# Fitting a minibinder to a ridge of tyrosines

How do you cover a patch of aromatic rings while satisfying the charges around it? That was the problem posed by the respiratory arsenate reductase cytoplasmic chaperone from Bacillaceae, where three tyrosines on one helix lay among acidic and basic side chains.

Here is the target: MVTMQTDSLISKRAEIYRLLSLMYKEPGEDLSLFVHLLKETLKEMDDEALLKISDEMNGIVADENQSLTDYEIEYARLFVGPFKLLAPPYSSIYLEDKWEVMGRSTQTIESFYQRGGLCVQSMHSKPADHISIQFEFIYYLNYKLIETGDLEYLELQKEFLYRILTHWIPKFNAAIQEHAELAIYKHLGNLTERFIQLDYSSL

And here is the starting minibinder, 83 residues long: MEELIEKYKDEILEAVKEIKGQGEDKASLLSSDDPKGPFLLFSEADVKKKRYKVTIVLNDEIGILEYNDDLELVKYEKKKLKR

A model of the two together, with the target as the first chain:
């Protein structure tokens, strides 16, 4: 049975994964709200570095001279870019040869979704290994953990962090740091990497 | 929430049709890039009871809809996530 303190931690983790998932989607007018909510949630956690990064992000998105169009252009260039693969937000790009992800069904993203009881359906042509879907999966597992009290949902998260996220997120962030031109995305990458490491360590 | 459910009514019913058509006790996740859409929408089938649940997450609210085999809404519940 999940304790009350554990439920509060699970809810805060889920909120962070929700916000990170949203911030790796095409930016909209709600970006500043997501950064604000991220900062507020991180205030309740004991990590000064995450809070400092979120403060810097909040200052950037509050700047009235920064336009949504600038974010949209950078997002498309950095994460979507039809001409070059700068920092593609797909785990298969970073895990390919070393893990043989395509050849190991028990280690594929799809096998993790199936073990969580999730049929992989996407109404958009976005690949299932996109970072936003991986964070949505973690959110889903936390929802099911709270709803059912079944600790297998927690164990699956630990395994997903261990086998998938901690292996590719640092490489993805390195690509962001190399190629991003706007500070907001450099900060998002650094915050993501630190949070994933801290989350894995705390489970 | 209620405005979002009405706006996405066709997508929700399509998700119910899809999970019903699979004929198994599964969940189906619908990922959306619509900035005005839900953060998360997933459907679950209880094949034995012929009941289909759609869970919608929007900000700190959760909407839970339950449909029968004729695609009729038979239950709706809304609750808040604890922050």
């Amino acid at each position: 049975m999940v304790t009350m303190q554990t439920d509060s931690l699970i809810s805060k983790r889920a909120e962070i994964y929700r916000l990170l998932s949203l911030m790796y989607k095409e930016p909209g007018e709600d970006l500043s709200l997501f950064v604000h909510l991220l900062k507020e949630t991180l205030k309740e956690m004991d990590d000064e570095a995450l809070l400092k990064i979120s403060d810097e992000m909040n200052g950037i998105v509050a700047d009235e001279n920064q336009s949504l169009t600038d974010y949209e252009i950078e997002y498309a260039r950095l994460f979507v870019g039809p001409f070059k693969l700068l920092a593609p937000p797909y785990s298969s790009i970073y895990l390919e040869d070393k893990w043989e992800v395509m050849g190991r069904s028990t280690q594929t993203i799809e096998s993790f979704y199936q073990r969580g009881g999730l049929c992989v359906q996407s109404m958009h042509s976005k690949p299932a290994d996109h970072i936003s879907i991986q964070f949505e999966f973690i959110y889903y597992l936390n929802y099911k953990l709270i709803e059912t009290g079944d600790l297998e949902y927690l164990e699956l998260q630990k395994e997903f962090l261990y086998r998938i996220l901690t292996h590719w997120i640092p490489k993805f962030n390195a690509a962001i740091q190399e190629h991003a031109e706007l500070a907001i995305y450099k900060h998002l990458g650094n915050l993501t990497e630190r949070f994933i490491q801290l989350d894995y360590s705390s489970l | 929430m209620e405005e979002l459910i009405e706006k996405y009514k066709d997508e929700i019913l399509e998700a119910v049709k899809e999970i019903k058509g699979q004929g198994e006790d599964k969940a189906s996740l619908l990922s959306s890039d619509d900035p005005k859409g839900p953060f998360l929408l997933f459907s679950e089938a209880d094949v034995k009871k012929k009941r289909y649940k759609v869970t919608i997450v929007l900000n700190d609210e959760i909407g839970i809809l339950e449909y029968n085999d004729d695609l009729e809404l038979v239950k709706y519940e809304k609750k808040k996530l604890k922050r």

Every structure and outcome you will meet was predicted by computer, and none was tested at the bench.

The binder began with its strands against the target's Tyr139, Tyr140 and Tyr143. A script made each variant by placing substitutions in the working design, the best binder up to that point.

## Valine in place of both Thr55 and Leu81

The binder's Thr55, on strand 3, rested against target Tyr143, while loop residue Leu81 grazed target Tyr139. Predicted binding was stronger, and this became the working design. Val55 kept its contact, and Val81 had no steady partner. Trading a hydroxyl for a methyl probably suited the aromatic ring, although the substitutions were not tried separately.

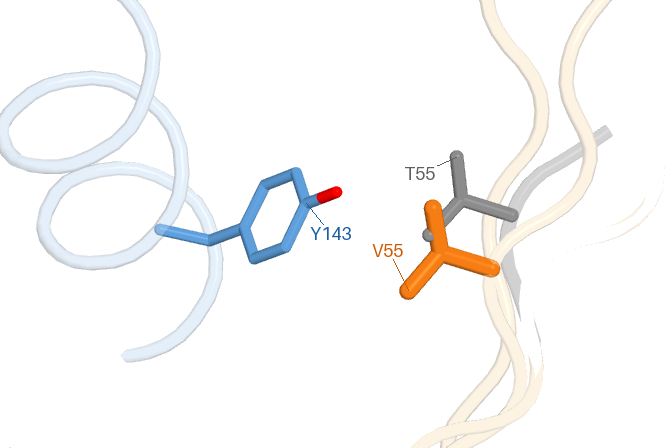
Valine (orange) in place of Thr55 (gray), beside target Tyr143 (blue). Only one of the repeated predictions is pictured each time, with dashes for its possible hydrogen bonds; the text follows the consensus of the predictions, so the two can differ.

## Arginine in place of Leu41, proline of Glu44, glutamine of Asn59, asparagine of Arg83

Two salt bridges were involved here: Glu44, on strand 2, with target Lys144, and the terminal Arg83 with target Glu15. Asn59 brushed target Arg18, and Leu41 had no regular partner. The variant was far inferior by the score and could not be placed reliably on the target. Lost charges, or proline disrupting the strand, could explain that.

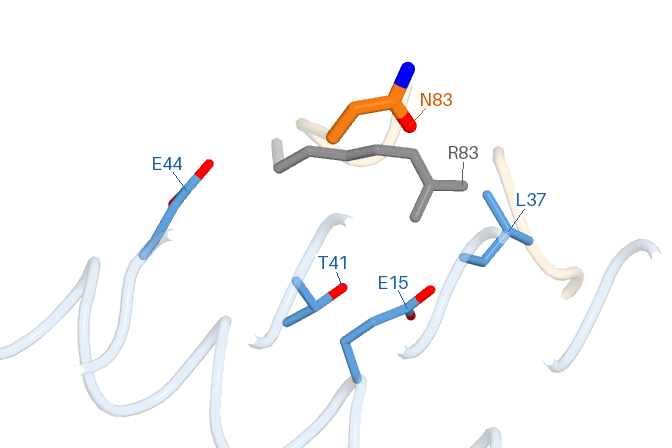
Asparagine in place of Arg83, overlaid on the earlier pose near target Glu15, Leu37 and Thr41.

## Methionine in place of Glu11 and Pro38, tryptophan of Ser32, serine of Arg83

Of these four, only Arg83 and loop residue Ser32 engaged the target, the latter through a backbone hydrogen bond to its Lys25. Predicted binding weakened. Trp32 lost that bond and Ser83 the salt bridge, losses that apparently outweighed new hydrogen bonds to target Ser122 and Ser125.

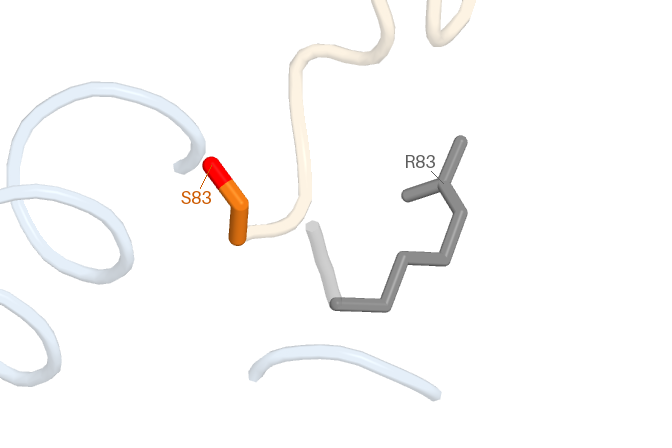
Serine in place of Arg83, with the old binder overlaid on the new pose.

## Leucine in place of Val57, lysine of Arg83

Val57, on strand 3, touched target Tyr139, and Arg83 leaned on target Leu37 besides making its bridge. By the score, this pair was inferior. Leu57 additionally reached target Arg18, but Lys83 held no lasting contact, which suggests that positive charge alone could not replace arginine's reach and broad tip.

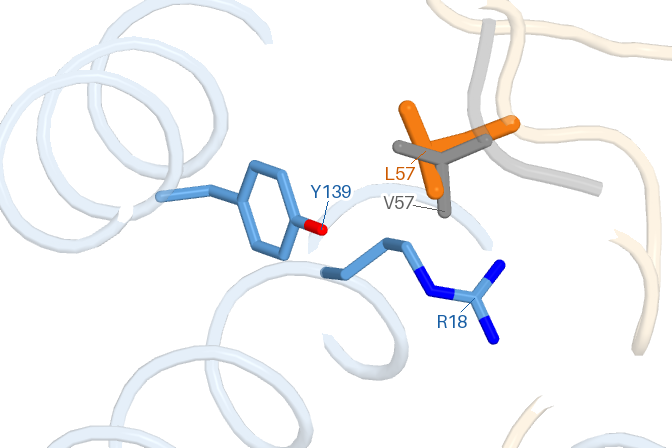
Leucine in place of Val57, with target Arg18 and Tyr139.

## Lysine in place of Ser31, tryptophan of Phe42

On strand 1, Ser31 hydrogen-bonded to target Glu136; on strand 2, Phe42 lay against target Tyr140 and Tyr143. The result was weaker predicted binding. Trp42 kept both rings, and Lys31 bridged to Glu136 but approached the target's positive Lys25. Repulsion may have contributed, as may the loss of binder Ser32's bond to that lysine.

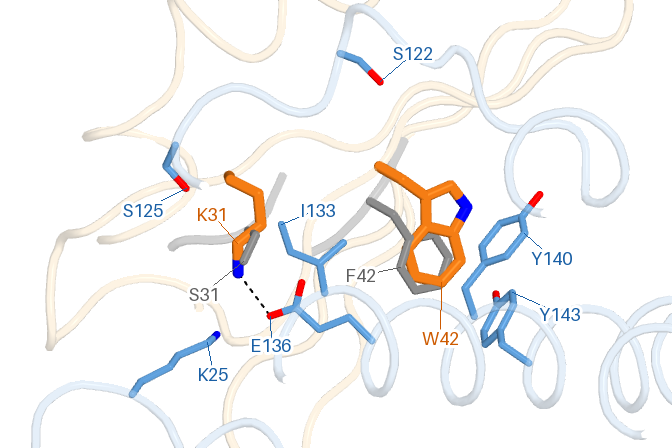
Lysine in place of Ser31 and tryptophan in place of Phe42, with target Lys25, Glu136, Tyr140 and Tyr143.

## Phenylalanine in place of Pro35, lysine of Phe42

Pro35 sat in a loop without a steady partner, while Phe42 covered its two target tyrosines. Predicted binding was much weaker, and no trustworthy complex emerged. A charge on that aromatic surface was plausibly costly, though losing the proline may also have mattered.

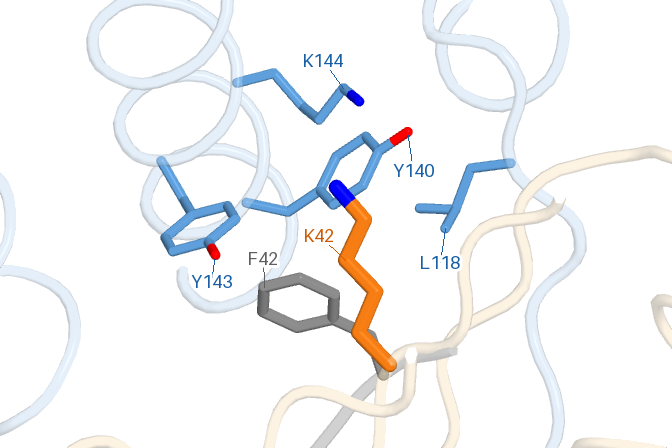
Lysine in place of Phe42, overlaid on the earlier pose near target Tyr140, Tyr143 and Lys144.

## Asparagine in place of both Ala27 and Asp33

Ala27, on strand 1, paired its backbone with target Gly117 and Cys119 and touched Tyr140; loop residue Asp33 bridged to target Lys126. This variant proved inferior by the score. Asn27 kept its contacts and added a hydrogen bond to Tyr140, but Asn33 reduced the salt bridge to a hydrogen bond, perhaps the greater effect.

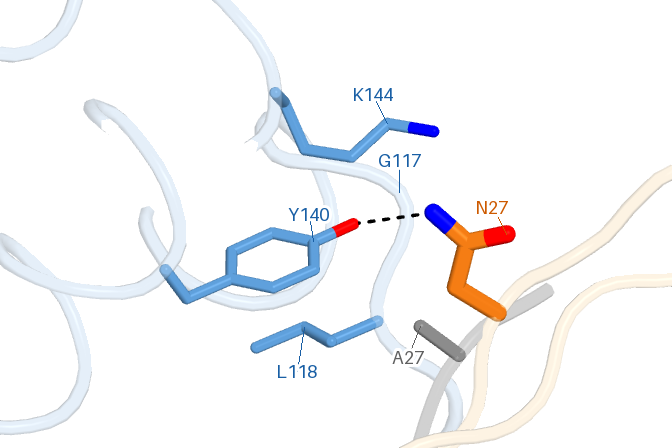
Asparagine in place of Ala27, with target Gly117, Leu118, Tyr140 and Lys144.

## Arginine in place of Glu44, histidine of Lys82

Glu44 had mixed company on the target, attractive Lys144 and repulsive Glu147, while Lys82, in the tail, had no firm contact. Predicted binding came out far weaker. Arg44 engaged neither neighbour, and His82 only skimmed target Ser11. The charge reversal seems to have cost a bridge without supplying another.

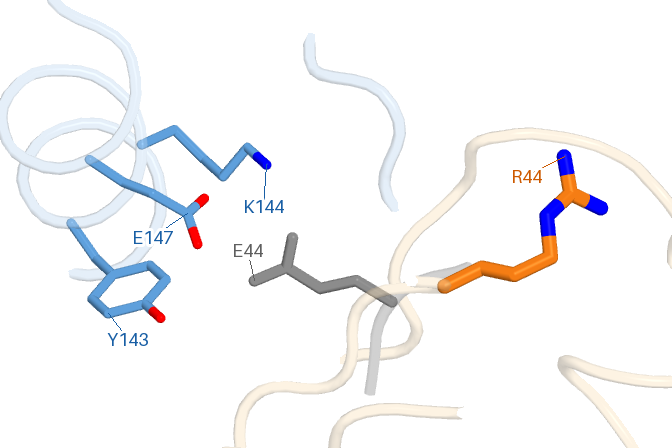
Arginine in place of Glu44, with target Tyr143, Lys144 and Glu147.

## Alanine in place of Ser43, glycine of Leu58

Neither Ser43, on strand 2, nor Leu58, in a loop, touched the target consistently. The variant was superior by the score, and both substitutions were carried forward. Gly58 grazed target Arg18, and the binder's Asn59 gained a hydrogen bond to it. Glycine may have let the loop settle differently, but Ala43 could also have helped indirectly.

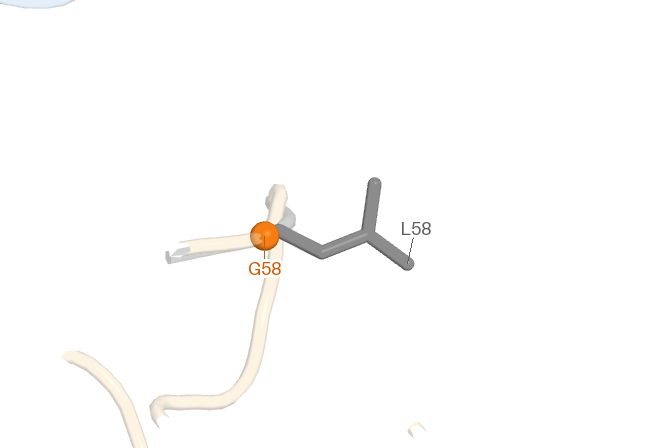
Glycine in place of Leu58.

## Aspartate in place of Glu18, leucine of Gln22

Now to the binder's first helix, where Glu18 brushed target Gln121 and Ser122, and Gln22 rested on target Cys119. Predicted binding was much weaker, with no dependable placement. Such modest contacts do not readily explain so large a fall.

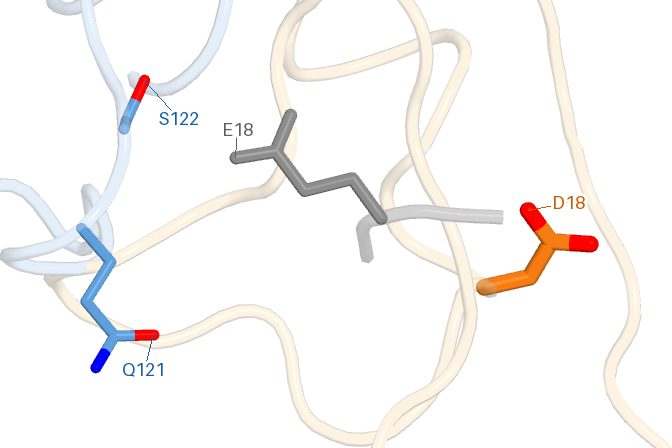
Aspartate in place of Glu18, overlaid on the earlier pose near target Gln121 and Ser122.

## Asparagine in place of Ser31, glutamine of Arg83

Ser31 by now hydrogen-bonded to target Lys25 and Glu136, and Arg83 still held target Glu15 and Leu37. The score marked this variant as far inferior. Asn31 exchanged Lys25 for target Ser125, binder Ser32 also released Lys25, and Gln83 disengaged. Losses at either site could have been responsible.

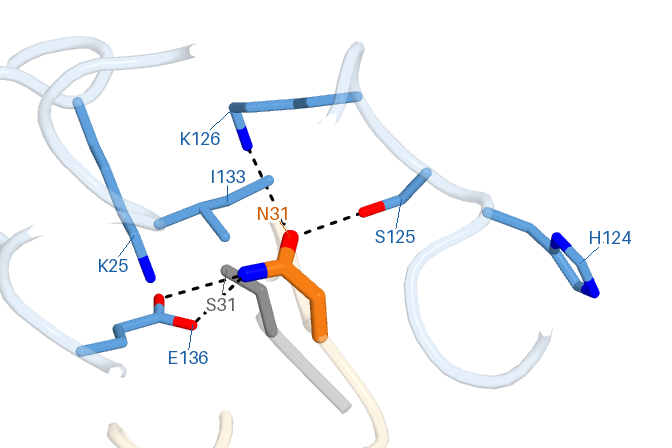
Asparagine in place of Ser31, with target Lys25, Ser125 and Glu136.

## Serine in place of Gln22, leucine of Lys82

Gln22 lay against target Cys119, and Lys82 just reached target Ser11. Predicted binding was essentially unchanged, so the working design stayed. Ser22 lost its contact, whereas Leu82 nestled among target Ser11, Ala14, Tyr139, Tyr143 and Ile146. Gain and loss may have cancelled, or neither mattered much.

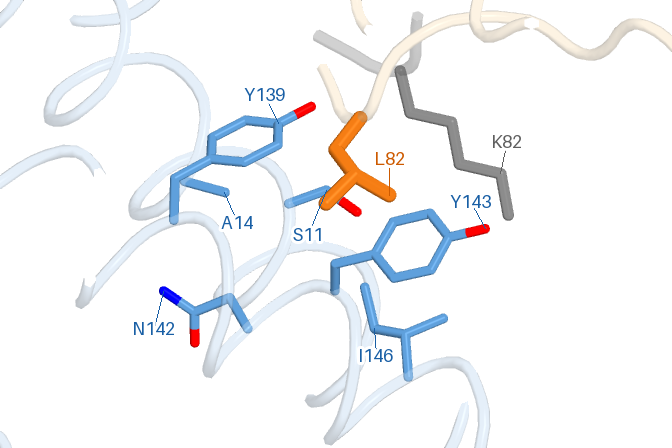
Leucine in place of Lys82, with target Ser11, Ala14, Tyr139, Tyr143 and Ile146.

## Alanine in place of Gly21, aspartate of Gly37, asparagine of Asp46, isoleucine of Val57

Only Val57 had a steady partner, target Tyr139. Predicted binding strengthened, and all four substitutions entered the working design. Ile57 touched target Arg18 as well, while the other three stayed off the interface. Around Asp37, the binder's Pro35 and Pro38 met target Glu26 and Phe34 respectively, and its Phe39 shed contacts. Fuller packing or a rearranged loop may have helped; we cannot separate them.

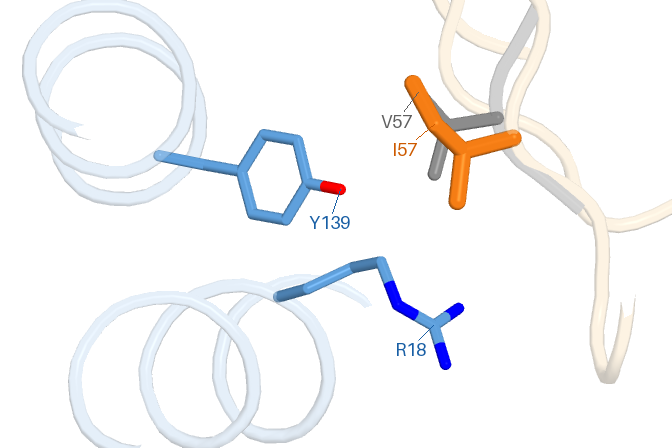
Isoleucine in place of Val57, with target Arg18 and Tyr139.

## Serine in place of Asp33 and Val55, alanine of Gly63, lysine of Arg83

Asp33 held target Ser125 and Lys126, Val55 touched target Tyr143, and Arg83 kept its bridge; Gly63, on strand 4, had no regular contact. This combination was far inferior by the score, and its position on the target was uncertain. Disturbing three contact points together was probably too much.

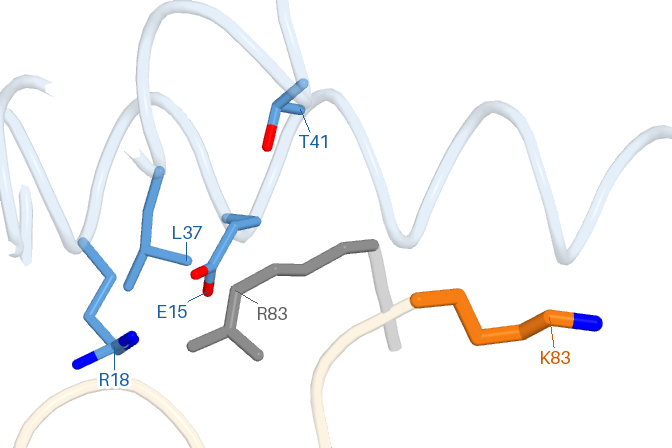
Lysine in place of Arg83, overlaid on the earlier pose near target Glu15, Arg18 and Leu37.

## Tryptophan in place of Glu44, methionine of Ile57, glutamate of Val81, glutamine of Lys82

Glu44 bonded to target Tyr143 and Lys144, and Ile57 spanned target Arg18 and Tyr139. Val81 grazed target Glu15, and Lys82 touched target Ser11. Predicted binding weakened sharply. Trp44 kept only the tyrosine, Met57 lost the arginine, and Gln82 let go. Glu81 bridged to target Arg18, but beside the like-charged Glu15, seemingly poor compensation.

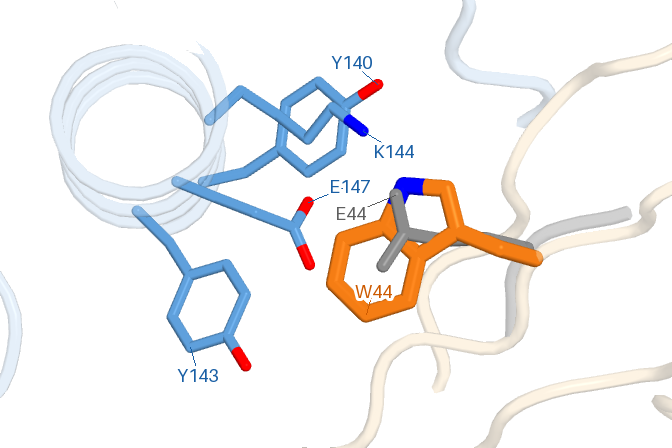
Tryptophan in place of Glu44, with target Tyr140, Tyr143, Lys144 and Glu147.

## Tyrosine in place of Ser32, phenylalanine of Leu40 and Glu44, asparagine of Arg83

Ser32 bonded to target Lys25, Leu40 on strand 2 covered target Glu136 and Tyr139, and Glu44 and Arg83 made their bridges. By the score, the variant was greatly inferior. All three new rings found surfaces to lie against, and Tyr32 kept the backbone bond, but both salt bridges vanished. Added packing apparently could not make up for them.

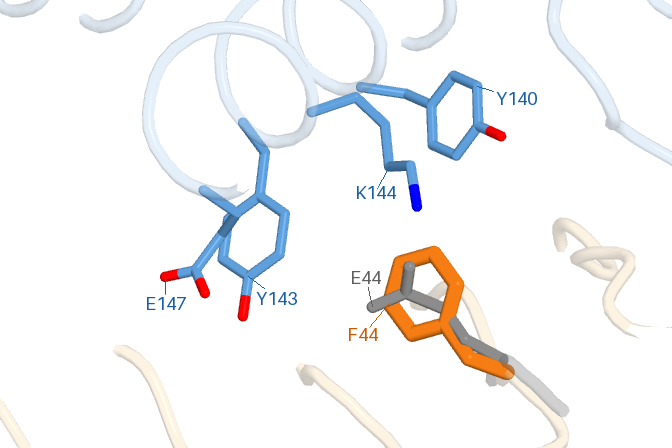
Phenylalanine in place of Glu44, with target Tyr140, Tyr143, Lys144 and Glu147.

## The substitutions taken together

The best design overall was the variant that introduced Ala21, Asp37, Asn46 and Ile57, having inherited Ala43, Val55, Gly58 and Val81. Its predicted binding was far stronger than the starting design's, and its interface was modelled with confidence.

Here is its sequence: MEELIEKYKDEILEAVKEIKAQGEDKASLLSSDDPKDPFLLFAEANVKKKRYKVVIIGNDEIGILEYNDDLELVKYEKKKVKR

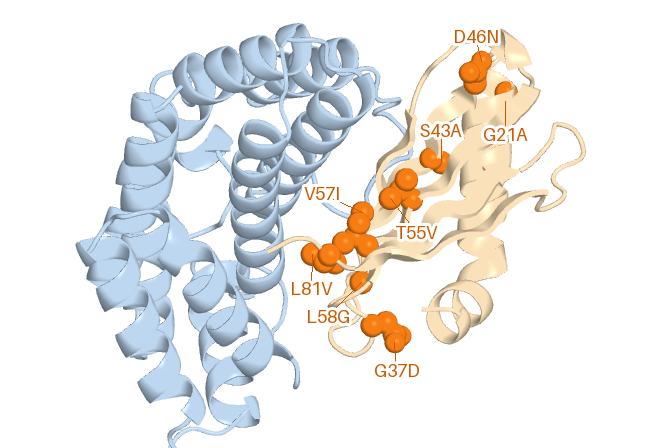
The whole final complex, with the target pale blue, the binder pale orange and side chains that differ from the start as orange spheres.

So what does this target want? Over its tyrosines, the predictions favored nonpolar binder side chains: Leu40, Phe42, and the beta-branched Val55 and Ile57. Alongside, they favored small residues, with Ala27 pairing backbones with target Gly117 and Cys119, Ser31 bonding to target Lys25 and Glu136, and Ser32 holding that lysine through its backbone. Around the rim, they favored matched charges: binder Asp33, Glu44, Lys53 and Arg83 against target Lys126, Lys144, Glu147 and Glu15, respectively.

Because substitutions always came in groups, any lesson about one position remains an inference. Still, the predictions argued against a positive charge at binder position 42, larger residues at 31 and, most consistently, replacing Glu44 or Arg83, even with an aromatic ring at the first or lysine at the second.